Designing a minibinder against a bacterial CASTOR ACT domain-containing protein

An exposed β-strand poses a double chemical problem: its backbone needs hydrogen-bond partners, while the mixed polar and nonpolar side chains around it need a complementary surface. A 63-residue minibinder faced such a site on a bacterial CASTOR ACT domain-containing protein.

Target sequence: MKLHLMGHPQDLAIVRLDPDTTPDWDFRVGPFATITWTDTETSVVTLAAAVPPGLRTEGPFRAVEVAGPLEFGMYGVMAQILGPLVDARISVLAMSTFDTDWILVQSHELEAAAQAWRRGGLIYTATTLFGSTA

Starting binder sequence: RSLIMSLEELHEYAKRVAKRYYKSGGIKNFKEETFLTDGSFVVVEVRNGKFYSKPYPADYYLR

A model of the two together, with the target as the first chain:
């Protein structure tokens, strides 16, 4: 059974804002961005380089996209993704969107995660930018 | 678990993935390396919007 994961090259951050706060910068940038609110917080995932100075942040993280099962009708996708990481003791943040699942891994742990996924039988693509990139 | 992707199949797939990434991101300079479990891999490089790809056997770095 084969799943394909794509590691995006950009560092992301999680920003904690007060629960009634709307971000006052353009956070809808990078390969993946979210805004989530609860009664206790407004939480923003966005490109780390775009975050204004002085905000409460955690990071950096790399976004890993589930680019697809390579077999029609696959189930248990998240379990197959997370299982190898338990053995490697790698913590993740997992989020589902309409189109697919996204996994955030601390940037310094991405190489170890990629190796764990490969050993677990998943196909992993490492993407590197070069030239004039921001 | 009977479905095994060959290096040739990976090569064609990796080209499609890189083309999709190119279209989605507007990024004209990047490299994608995709590995099979046995250590064989495909590199797709995009330089100024031009695509180059090559498959490598599992023992490439041991030769």
């Amino acid at each position: 059974m084969k799943l394909h994961l794509m590691g995006h090259p950009q560092d992301l951050a999680i920003v904690r804002l007060d629960p009634d706060t709307t971000p006052d910068w353009d956070f809808r940038v990078g390969p993946f961005a979210t805004i989530t609110w609860t009664d206790t917080e407004t939480s923003v995932v966005t490109l780390a380089a775009a975050v204004p100075p002085g905000l409460r942040t955690e990071g950096p993280f790399r976004a890993v996209e589930v680019a697809g099962p390579l077999e029609f009708g696959m189930y248990g996708v998240m379990a197959q993704i997370l299982g190898p990481l338990v053995d490697a003791r790698i913590s993740v943040l997992a989020m589902s969107t309409f189109d697919t699942d996204w996994i955030l891994v601390q940037s310094h742990e991405l190489e170890a995660a990629a190796q764990a996924w490969r050993r677990g039988g998943l196909i992993y693509t490492a993407t590197t930018l070069f030239g004039s990139t921001a | 678990r009977s479905l095994i992707m060959s290096l040739e199949e990976l090569h064609e797939y990796a080209k499609r993935v890189a083309k999709r990434y190119y279209k989605s991101g507007g990024i004209k300079n990047f490299k994608e390396e995709t590995f099979l479990t046995d250590g064989s891999f495909v590199v797709v490089e995009v330089r100024n919007g031009k695509f180059y790809s090559k498959p490598y056997p599992a023992d490439y770095y041991l030769r």

All structures and changes in binding were computed, not measured. In the starting design, which served as the first lead, binder residues 29 to 35 formed a strand paired with target residues 124 to 130. The binder's helix lay against target His4, Met6 and Thr127, and its second strand met target Phe130.

1. With Tyr13→Trp/Ile27→Val, binding was expected to fall far below that of the starting design. On the binder's helix, Tyr13 had hydrogen-bonded to target His4 and touched Leu70, while loop residue Ile27 had rested against target Leu129. The variant could not be placed reliably, so crowding by the larger indole and poorer reach by the shorter valine remained only possibilities.

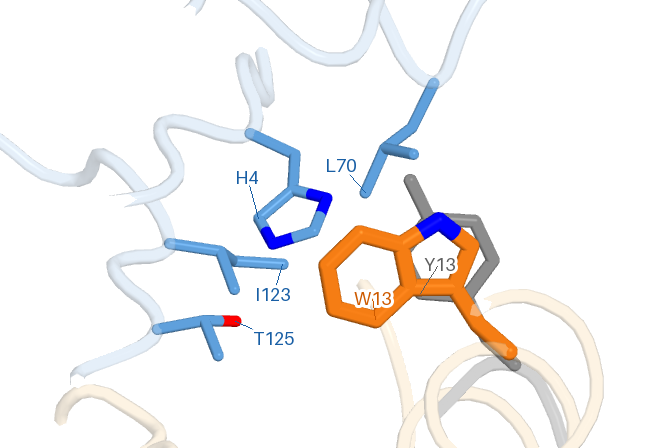
Tyr13→Trp overlaid on the earlier pose, with the old side chain gray, the new one orange, and target His4, Leu70, Ile123 and Thr125 blue. Here and below, any dashes link polar atoms that lie close in one sampled model; the discussion ignores those that don't recur across predictions.

2. Leu3→Tyr/Phe35→Glu was predicted to make the binder stick less tightly. Loop residue Leu3 had touched target Glu71, and strand residue Phe35 had lain against target Arg118 while pairing with the Tyr124 backbone. No dependable pose emerged. Glutamate might have been a poor exchange for an aromatic face, even beside arginine, but its effect was not isolated.

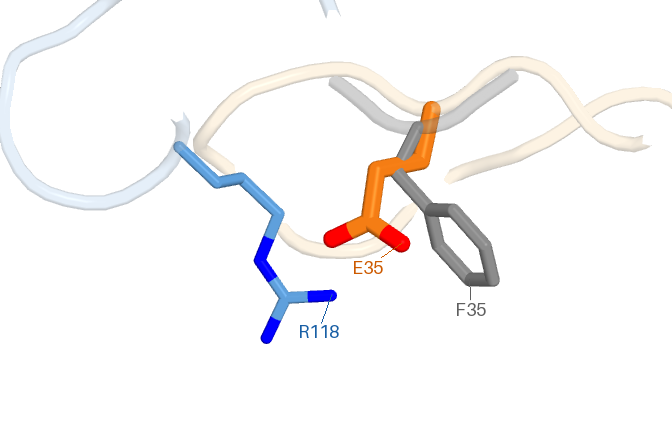
Phe35→Glu overlaid on the earlier pose beside target Arg118.

3. Gly25→Tyr/Glu32→Met was compared with the current lead, and its predicted binding was far better. Gly25 had made no lasting contact, whereas tyrosine reached from the helix to target loop residues His8 and Pro31. Met32 kept glutamate's contacts with target Thr125 and Thr127, plausibly covering their methyl groups without burying a charge. Either could have driven the gain, which came although binder Val17 left target Met6. Both were carried forward.

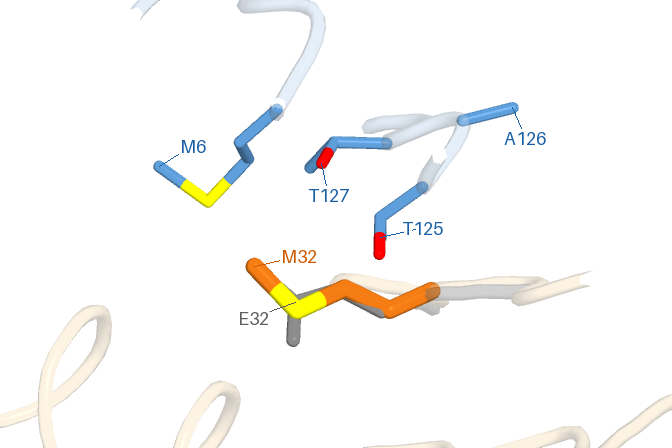
Glu32→Met with target Met6, Thr125, Ala126 and Thr127.

4. With Lys31→His, binding was expected to stay about level, and the current lead was retained. This strand position kept its backbone hydrogen bond to target Thr128, which requires no particular side chain. Histidine added contact with target Phe130, to no evident benefit.

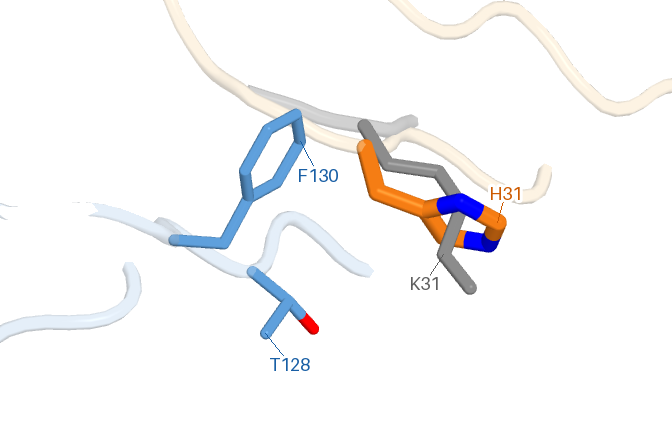
Lys31→His with target Thr128 and Phe130.

5. Tyr13→Glu left the binder sticking much as before in the prediction, and was not kept. Glutamate preserved both the hydrogen bond and the packing with target His4. Binder Arg20 gained a salt bridge to target Glu65, and binder Leu10 and Val17 met target Ile123 and Met6, respectively. However, binder Phe35 lost its hold on target Arg118 and Tyr124, so gains and losses may have cancelled.

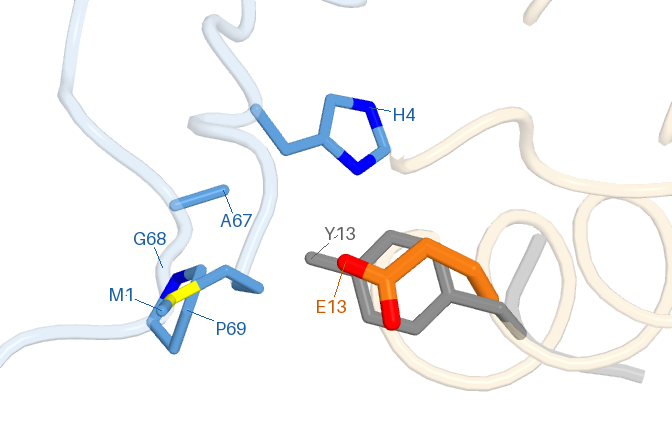
Tyr13→Glu with target Met1, His4, Ala67, Gly68 and Pro69.

6. Glu45→Leu/Arg47→Met was judged far worse than the current lead in computed binding. On the binder's second strand, Glu45 had pressed against target Phe130 and Arg47 had grazed it. Nonpolar replacements might seem suited to a phenyl ring, yet they gave no reliable pose. The charged pair may have helped organize the binder's own sheet.

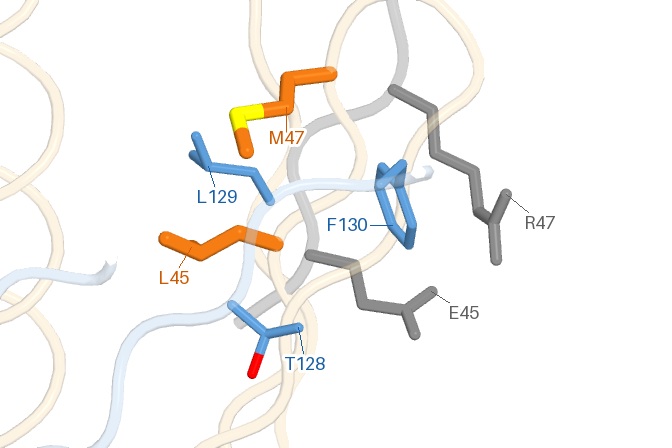
Glu45→Leu/Arg47→Met overlaid on the earlier pose near target Thr128, Leu129 and Phe130.

7. With Ile4→Gln/Glu45→Val, binding was expected to decrease sharply. Loop residue Ile4 had only brushed target Lys2, which made the loss of Glu45 beside target Phe130 the likelier cause. The variant's placement was too uncertain to confirm this.

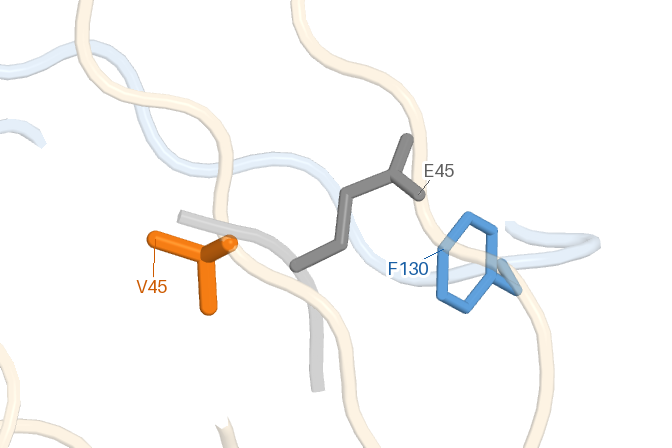
Glu45→Val overlaid on the earlier pose beside target Phe130.

8. Leu3→Phe/Met32→Arg was predicted to loosen the binder's grip. Phe3 made fuller contact with target Lys2 than leucine had, and Arg32 stayed against target Thr125 and Thr127 while adding a hydrogen bond to the latter. These contacts did not explain the decline, though stripping water from a charge at position 32 could have been costly.

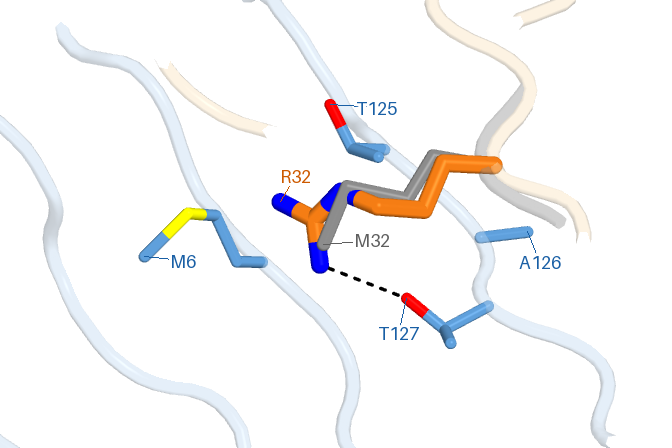
Met32→Arg with target Met6, Thr125, Ala126 and Thr127.

9. Phe35→Tyr/Glu45→Phe was set against the current lead, and its modelled binding was far worse. One substitution added a hydroxyl to the ring beside target Arg118, and the other offered target Phe130 an aromatic partner. No trustworthy pose resulted, and replacement of Glu45 was again a suspect.

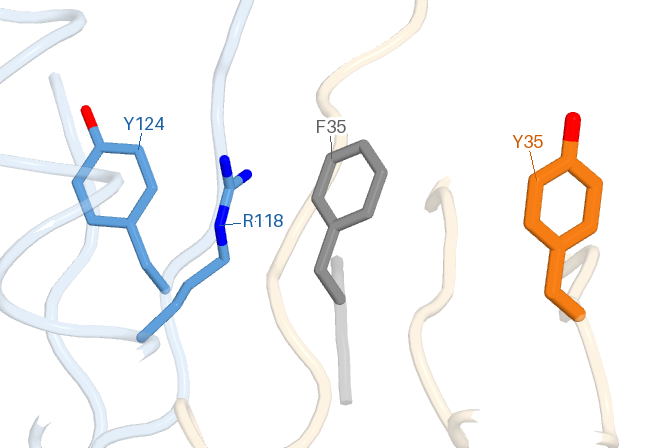
Phe35→Tyr overlaid on the earlier pose near target Arg118 and Tyr124.

10. With Tyr13→Gln/Glu45→Ile, binding was expected to drop steeply. The fate of the contacts with target His4 and Phe130 could not be read from the uncertain model. Since position 13 had tolerated glutamate, which resembles glutamine in shape, Ile45 seemed the more probable cause.

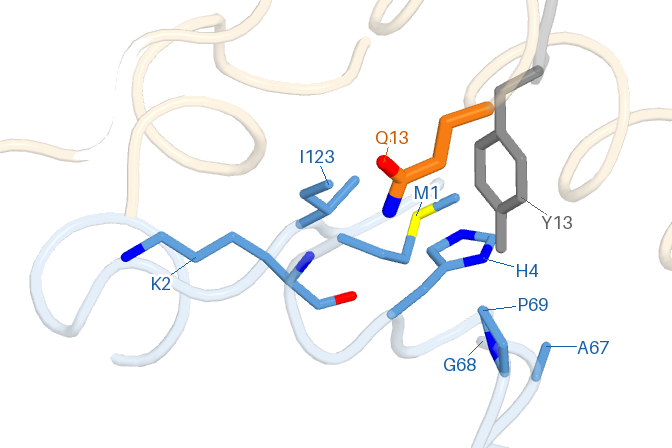
Tyr13→Gln overlaid on the earlier pose near target residues including His4, Ala67 and Ile123.

11. Tyr25→Ile/Lys31→Trp made the binder stick less tightly in the prediction. Ile25 lost tyrosine's contacts with target His8 and Pro31, perhaps for lack of reach. Trp31 kept the backbone bond to target Thr128 and lay against both Thr128 and Phe130, while binder Asn29 gained a hydrogen bond to the target Ser132 backbone. These additions did not yield a net benefit.

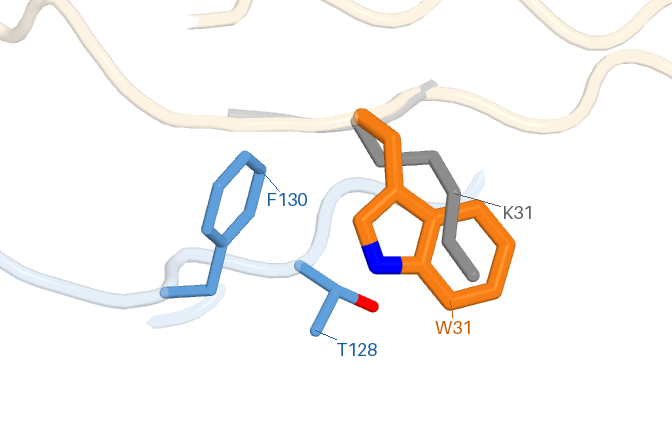
Lys31→Trp with target Thr128 and Phe130.

12. Val17→Ser/Lys31→Trp was judged worse than the current lead in predicted binding. Helix residue Val17 had sat against target His4, whereas the smaller, polar serine only skimmed His4 and Met6. Trp31 again covered target Thr128 and Phe130. Lost helix packing could explain this trial and the previous one, but so could a cost of the shared tryptophan.

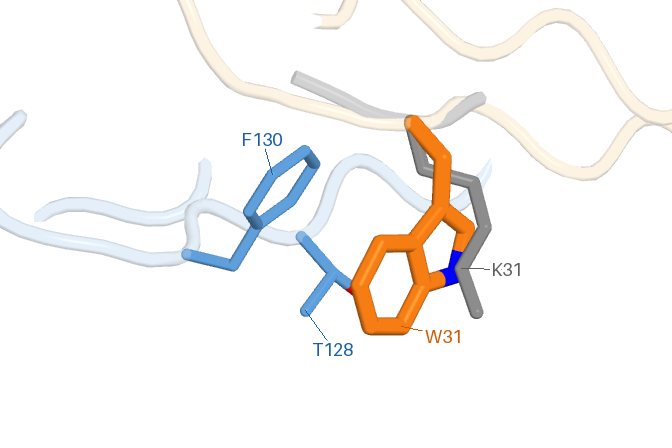
Lys31→Trp beside target Thr128 and Phe130.

13. With Ser24→Arg, binding was expected to increase. Serine had made no steady contact from the helix, but the long, positive arginine formed a salt bridge with Glu65 on a target strand. Binder Thr37 also gained a hydrogen bond to the target Arg118 backbone. Made alone, this substitution could be credited with the gain, and it joined the current lead.

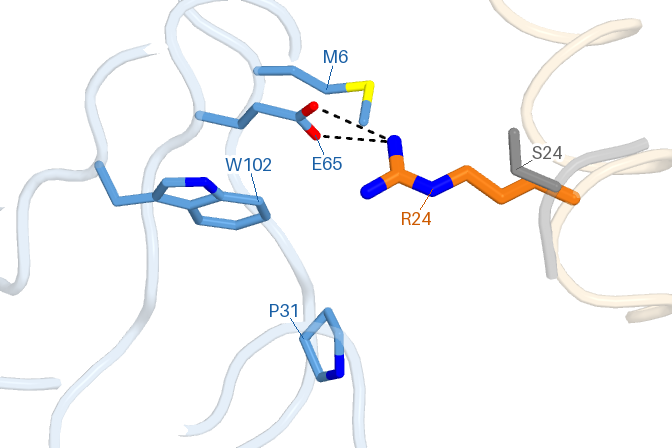
Ser24→Arg with target Met6, Pro31, Glu65 and Trp102.

14. Leu10→Val/Tyr21→Leu was predicted to make the binder hold far less tightly. Both helix side chains shrank: position 10 traded a light touch on target Ile123 for one on His4, and position 21 moved from target Thr127 to Pro9. Despite new contacts elsewhere, binder Tyr13 lost its hydrogen bond to target His4 and binder Arg24 lost its salt bridge, suggesting that the helix had settled differently.

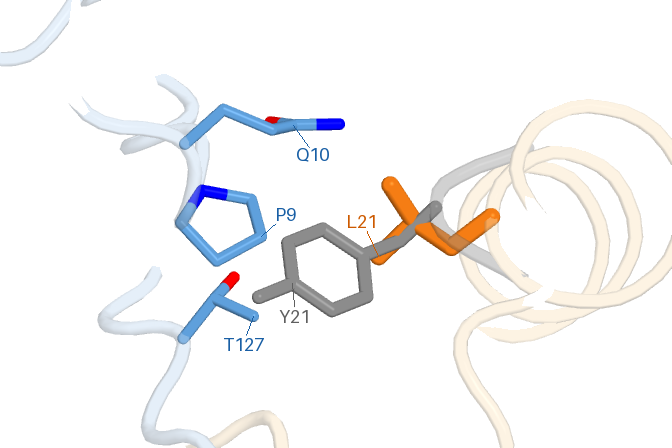
Tyr21→Leu with target Pro9, Gln10 and Thr127, the earlier binder overlaid on the new pose.

15. Tyr13→Phe/Leu36→Gln was compared with the current lead, and its computed binding was better. Phe13 remained against target His4 without the hydrogen bond, which therefore seemed dispensable. On the binder's strand, Gln36 exchanged leucine's packing against target Ile123 for glancing contacts with Arg118, Leu122 and Ile123. The contacts offered no clear reason for the gain, and both substitutions were carried forward.

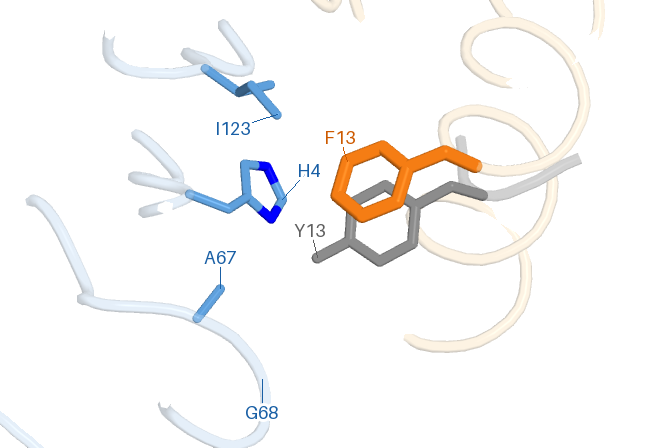
Tyr13→Phe with target His4, Ala67, Gly68 and Ile123.

16. With Arg24→Ala/Phe30→Leu, binding was expected to decrease. Alanine removed the salt bridge to target Glu65, and Leu30 only grazed target residues 128 to 130, where phenylalanine had rested on Leu129. Binder Tyr21 left target Thr127 for His8 and Glu65, but its new hydrogen bond to Glu65 apparently did not offset the losses.

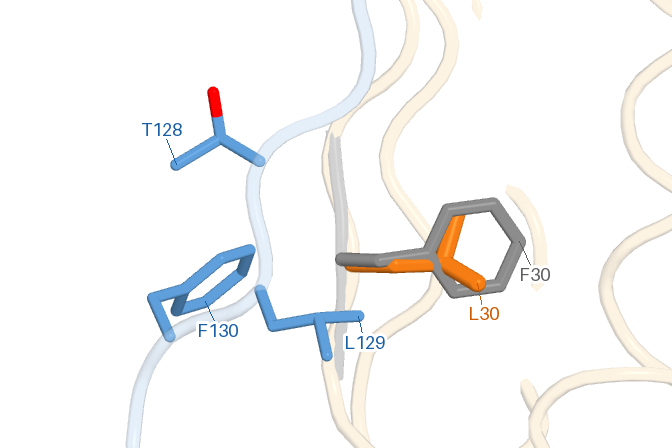
Phe30→Leu with target Thr128, Leu129 and Phe130.

17. Lys31→Asn/Val46→Tyr was predicted to leave the binder sticking about as before, and was not kept. Asn31 preserved the backbone bond to target Thr128 and the contact with Phe130. On the binder's second strand, Tyr46 merely brushed target Phe130, as valine had. Binder Phe30 lost contact with target Leu129 without an evident net penalty.

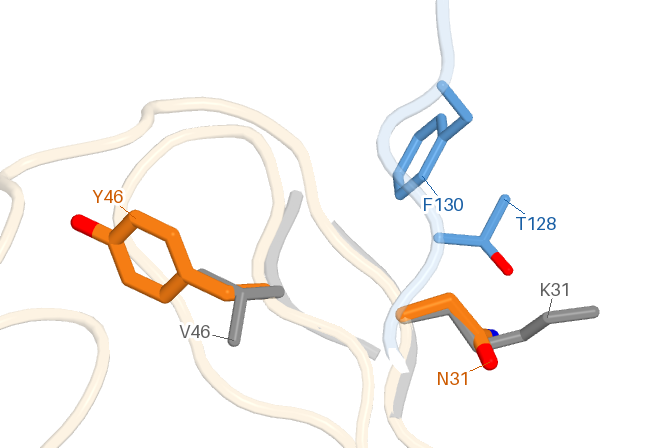
Lys31→Asn/Val46→Tyr with target Thr128 and Phe130.

The best design overall came from trial 15. It carried Tyr13→Phe/Ser24→Arg/Gly25→Tyr/Glu32→Met/Leu36→Gln, had a confidently modelled interface, and was predicted to bind far better than the start.

Final binder sequence: RSLIMSLEELHEFAKRVAKRYYKRYGIKNFKMETFQTDGSFVVVEVRNGKFYSKPYPADYYLR

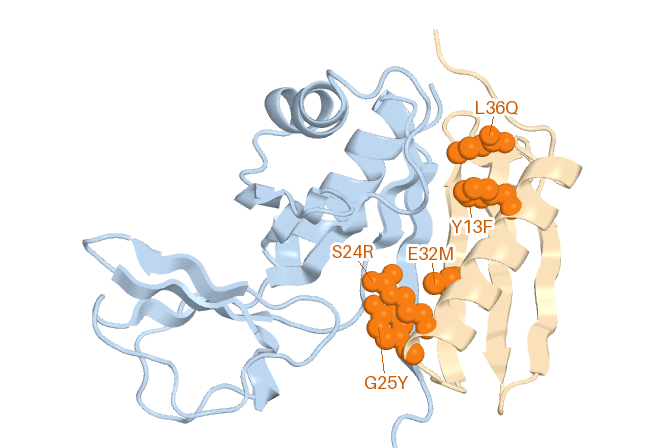
The final complex, with the target pale blue, the binder pale orange, and side chains that differ from the start as orange spheres.

The predictions favored a binder strand whose residues 29, 31, 33 and 35 paired with the target backbone, with Phe30 against target Leu129, uncharged Met32 over target Thr125 and Thr127, and Phe35 against target Arg118. Position 31 tolerated histidine or asparagine. Along the helix, they favored nonpolar Phe13 and Val17 at target His4, and large rings at Tyr21, against target Met6 and Thr127, and Tyr25, against target His8 and Pro31. The most clearly isolated preference was for positive Arg24 opposite target Glu65.

The predictions disfavored variants that shrank helix side chains at positions 17, 21 or 25, or placed tryptophan at 13 or 31 or a charge at 32 or 35, although all of these came with a second change. The most consistent warning concerned binder Glu45 beside target Phe130: its nonpolar replacements were never tested alone, but every one accompanied a large predicted loss.